The target was a ricin B lectin domain-containing protein from Dactylosporangium.

Target sequence: MVNAQSGLTIAVAGGATGNGGLIVQTGGSGRAQQWRVEDVGAGCYQLANAHSGMAMDNPGGSTGNGTQMQQWSFAPGNINQTWCFYEAGGGLYSIRNRASGLLLAVRAGSSGEGDAVQQWAGDPAAPQPSQSWRLVPA

Starting nanobody, numbered sequentially along the chain: QVQLVESGGGLVQAGGSLRLSCAASGSSSRFLEEGWYRQAPGKQRELVAAIDYKGNIAYADSVKGRFTLSRDNAKNTVYLQMNSLKPEDTAVYYCNVFHLRSYWGQGTQVTVSS

All structures and binding effects described here were predicted, and none was measured.

The first variant, Ala58Leu in the nanobody's CDR2, was computed to be strongly unfavorable. Ala58 had rested against target Gly41, and with leucine the binder could not be placed reliably. A residue that packs on glycine lies close to the backbone, so there was probably little room for more than a methyl group.

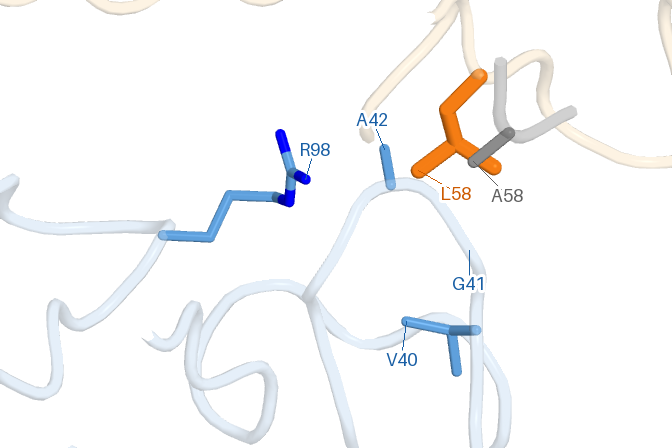
Ala58Leu is shown near target Gly41 and Ala42, with the old side chain gray, the new one orange and target residues blue. The close-ups each come from a single predicted structure, whose polar contacts are dashed; the text counts only contacts that most of the models share.

Glu33Gly, in CDR1, sent computed binding sharply down. The glutamate had formed salt bridges with target Arg96 and Arg98, and the variant had no dependable pose. Glycine removed the charge that complemented these arginines and may also have loosened the backbone.

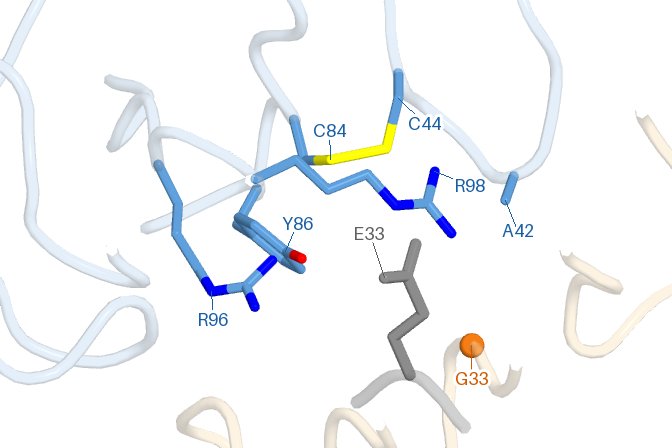
Glu33Gly is shown with target Tyr86, Arg96 and Arg98.

Glu33Arg was far inferior by the score to the starting design. No convincing complex emerged, plausibly because the replacement both broke the salt bridges and brought a positive charge up to target Arg96 and Arg98.

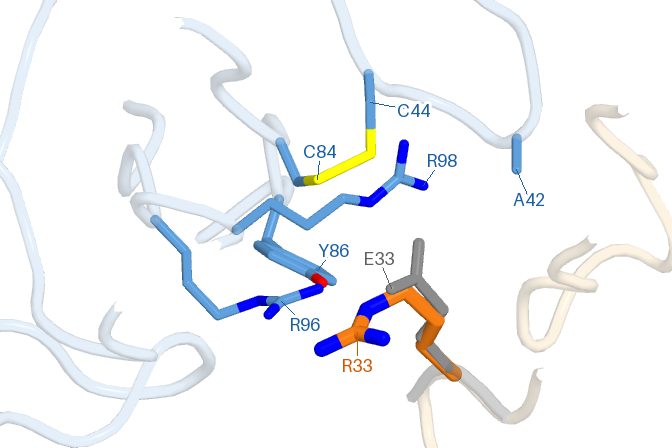
Glu33Arg is overlaid on the parent pose beside target Arg96 and Arg98.

With Asn56Asp + Phe98Tyr + Ser102Arg, computed binding went down steeply. In the parent sequence, CDR3 residue Phe98 packed against target Arg96, Gly101 and Pro124, while Asn56 and Ser102 only grazed target Ala42 and Gly101, respectively. The variant's placement was uncertain. The new arginine may have been repelled by those of the target, but the three effects could not be separated.

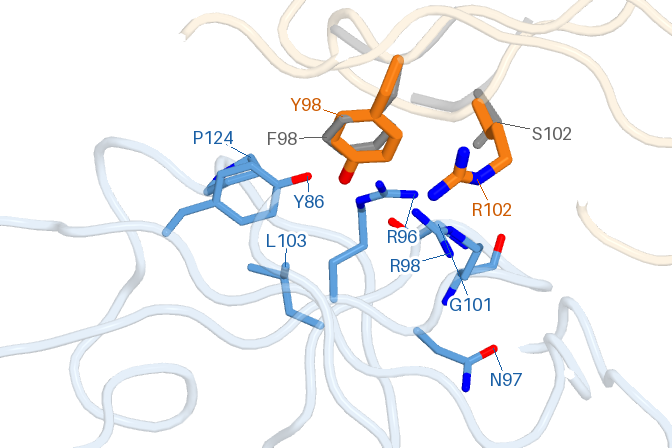
Phe98Tyr and Ser102Arg are overlaid on the parent pose near target Arg96, Arg98, Gly101 and Pro124.

Asp52Asn, in CDR2, was computed to be strongly favorable. Asp52 had packed against target Ala42, and asparagine kept that contact while adding a hydrogen bond to the Ala42 backbone. The two side chains are nearly the same size, but the amide can donate a hydrogen bond and costs less to withdraw from water, which likely explained the gain. This variant became the parent sequence.

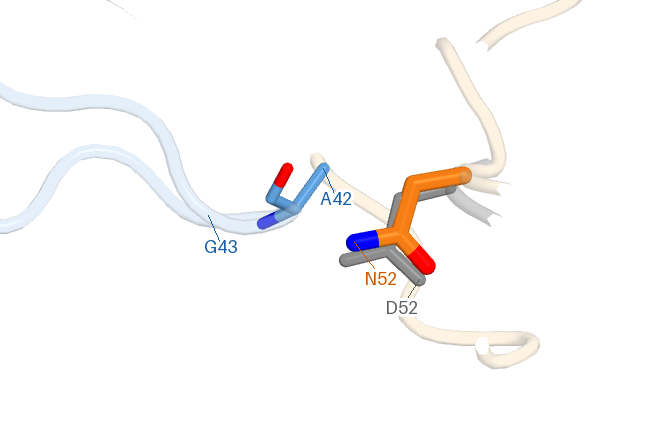
Asp52Asn is shown with target Ala42 and Gly43.

Asn52Trp was far inferior by the score to the new parent sequence. It removed the amide that had bonded to target Ala42 and left the binding mode unresolved. The indole was probably too bulky to sit against this target loop.

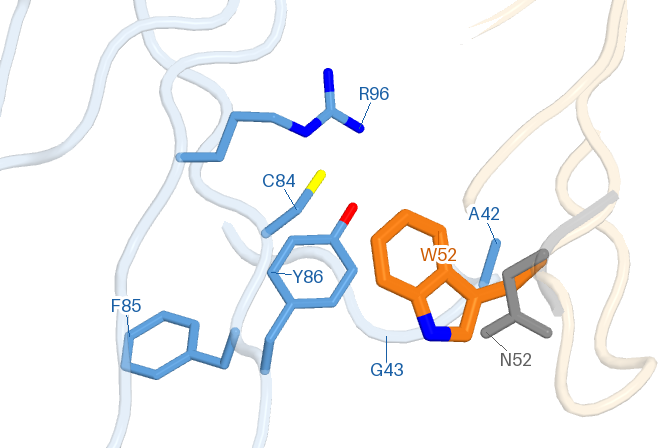
Asn52Trp is overlaid on the parent pose near target Ala42, Gly43 and Tyr86.

Computed binding fell a long way with Leu32Pro in CDR1. Proline still touched target Tyr86 and Pro124, as leucine had. Elsewhere, binder Lys54 gained a salt bridge with target Glu87, while binder Phe98 lost its packing on target Pro124. Proline's constrained backbone may have shifted the fit, at a cost the new salt bridge did not repay.

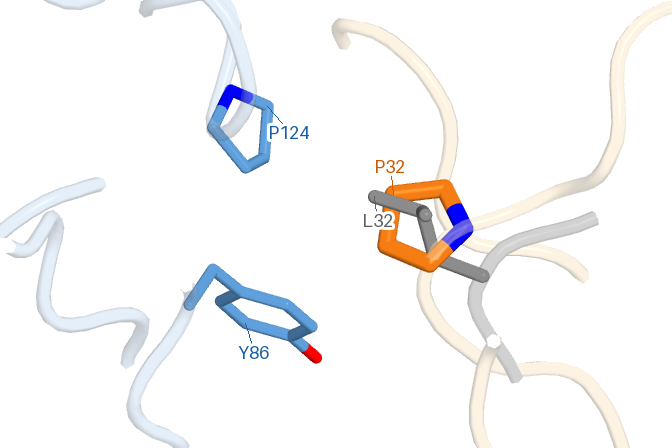
Leu32Pro is shown with target Tyr86 and Pro124.

Glu33Trp was computed to be highly unfavorable. The salt bridges to target Arg96 and Arg98 could no longer form, and no trustworthy pose was found. Tiny, basic and aromatic replacements had now all fared badly here, which pointed to the missing negative charge as the common cause.

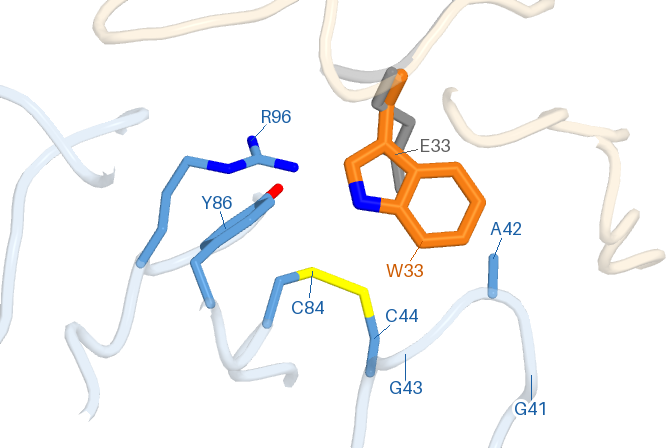
Glu33Trp is overlaid on the parent pose near target Ala42, Tyr86 and Arg96.

Leu32Trp + Ala58Val + Phe98Gln was inferior by the score. Tryptophan kept leucine's contacts with target Tyr86 and Pro124 and also reached Ala125, while valine leaned on target Ala42 instead of Gly41. Glutamine still packed against target Arg96 and made hydrogen bonds to it and to the backbone of target Arg98, but gave up the ring's contacts with Gly101 and Pro124. Lost aromatic packing may have outweighed the new bonds, though any of the replacements could have been responsible.

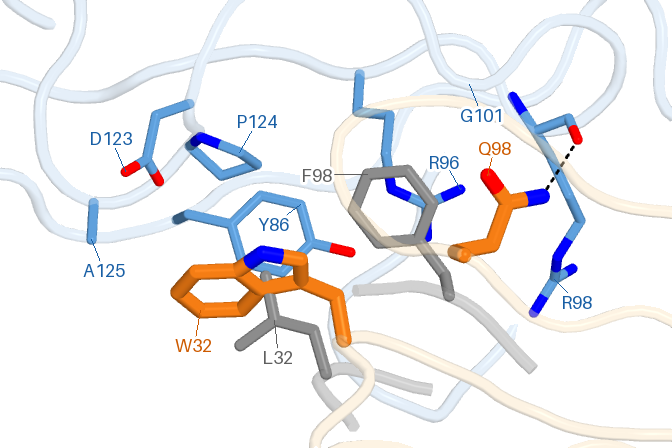
Phe98Gln and Leu32Trp are shown with target Tyr86, Arg96, Arg98, Pro124 and Ala125.

With Leu100Thr in CDR3, computed binding went up. Both side chains packed against target Asp123, so the contacts alone did not explain the gain. A small polar residue may have suited this acidic neighbor better than leucine did. Thr100 joined Asn52 in the parent sequence.

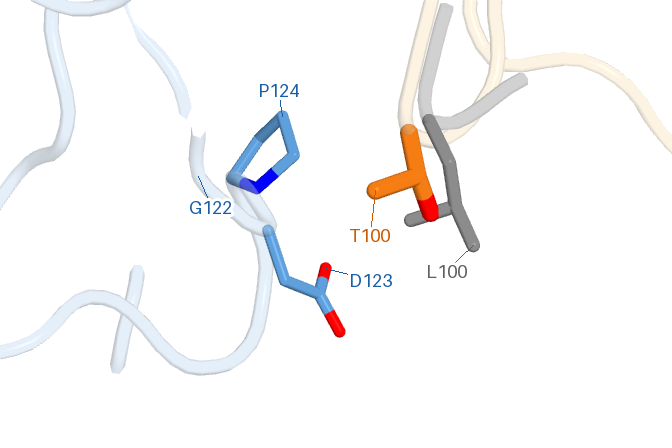
Leu100Thr is shown with target Gly122, Asp123 and Pro124.

Leu32His + Thr100Asp + Ser102Asn was computed to be unfavorable. Histidine retained the contacts with target Tyr86 and Pro124, and Asn102 brushed a wider stretch of the target than serine had, without a firm contact. Asp100 lost threonine's packing on target Asp123 and only skimmed Gly122. Repulsion between the two aspartates was a reasonable explanation, but it was not tested alone.

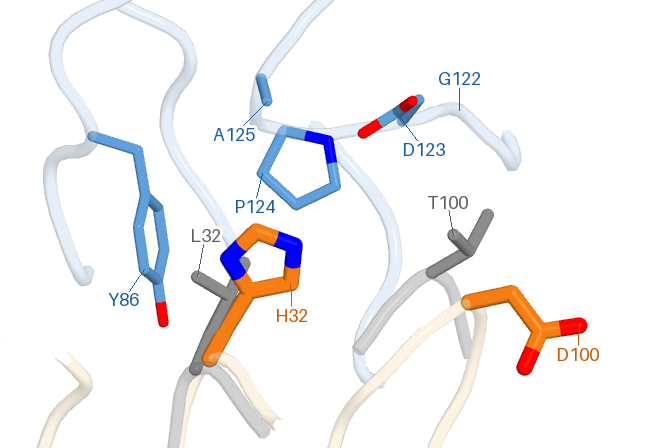
Leu32His and Thr100Asp are shown with target Tyr86, Gly122, Asp123 and Pro124.

Asn56Arg left computed binding about the same. Either side chain made only glancing contact with target Ala42, consistent with a position at the rim of the interface. The parent sequence was kept.

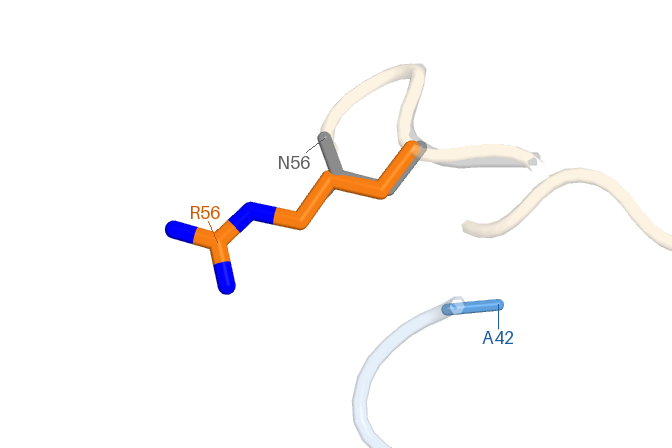
Asn56Arg is shown with target Ala42.

Thr100Asn was roughly level with the parent sequence by the score and was not adopted. Packing on target Asp123 gave way to light contacts with Gly122, Asp123 and Pro124. This suggested that a small, neutral, polar side chain mattered more here than close packing.

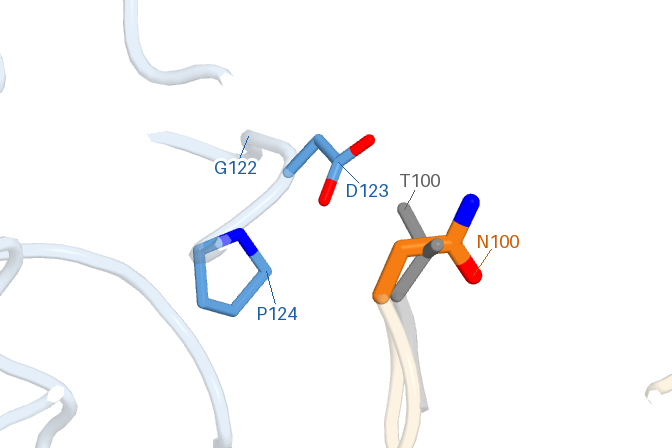
Thr100Asn is shown with target Gly122, Asp123 and Pro124.

Asn56Arg + Phe98Tyr + Ser102Asn was superior by the score, and all three replacements entered the parent sequence. Tyrosine preserved the ring's packing on target Arg96, Gly101 and Pro124 and added a hydrogen bond to the Gly101 backbone. Binder positions 56 and 102 remained in marginal contact. The new bond was a plausible source of the gain, since Asn56Arg alone had been neutral, but Phe98Tyr was never isolated. It had also appeared in the strongly unfavorable variant with Asn56Asp and Ser102Arg, so the accompanying replacements or the earlier parent sequence evidently mattered.

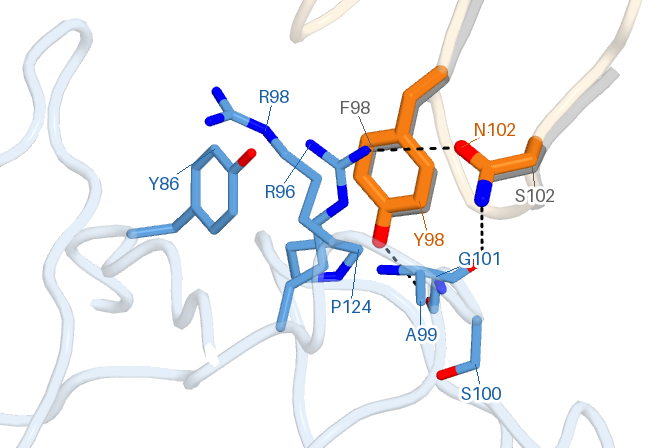
Phe98Tyr and Ser102Asn are shown with target Arg96, Ser100, Gly101 and Pro124.

Gly55Asp made no appreciable difference to computed binding and was not carried forward. Neither residue at this CDR2 position kept a lasting contact with the target.

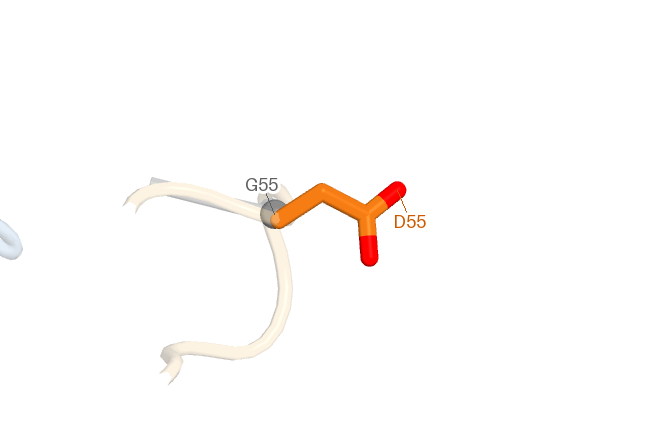
Gly55Asp is shown with no target residue near enough to be drawn.

For Arg56Leu + Ala58Trp + Tyr98Gln, computed binding dropped far below that of the parent sequence. The variant gave no reliable complex. It removed the tyrosine that had packed on and bonded to target Gly101, changed a residue that only grazed target Ala42, and put a large ring where alanine had met target Gly41. Crowding at binder position 58 would agree with the Ala58Leu result, although the causes could not be separated.

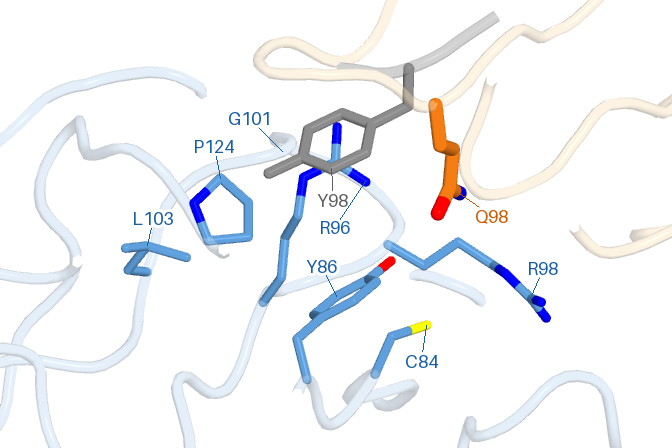
Tyr98Gln is shown with target Arg96, Gly101 and Pro124.

The best design overall carried Asp52Asn + Asn56Arg + Phe98Tyr + Leu100Thr + Ser102Asn. It was far superior to the starting nanobody by the score, and its interface was predicted with confidence.

Final sequence: QVQLVESGGGLVQAGGSLRLSCAASGSSSRFLEEGWYRQAPGKQRELVAAINYKGRIAYADSVKGRFTLSRDNAKNTVYLQMNSLKPEDTAVYYCNVYHTRNYWGQGTQVTVSS

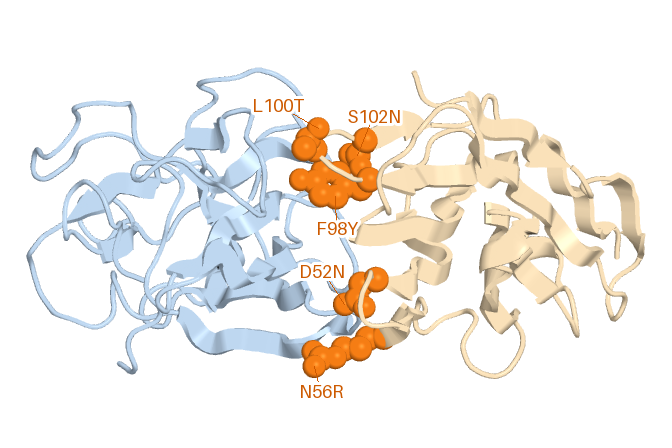
The final complex is shown with the target pale blue, the binder pale orange and the side chains that differ from the start as orange spheres.

The predictions favored a binder with glutamate at position 33 to pair with target Arg96 and Arg98. They also favored side chains that added a hydrogen bond to the target backbone while keeping their packing: Asn52 against target Ala42 and, less certainly, Tyr98 against target Gly101. Binder position 58 did best with alanine against target Gly41, and position 100 with threonine or asparagine beside target Asp123. Leu32 covered target Tyr86 and Pro124. Binder Tyr53 also packed on target Tyr86, and framework Tyr37 on target Ile79 and Arg98, though neither binder tyrosine was varied. Positions 55 and 56 tolerated aspartate and arginine, respectively.

The predictions disfavored losing the binder's acid at 33, adding bulk at 52 or 58, and placing proline at 32. Glutamine at 98 and aspartate at 100 also looked worth avoiding, although that evidence came only from combined replacements.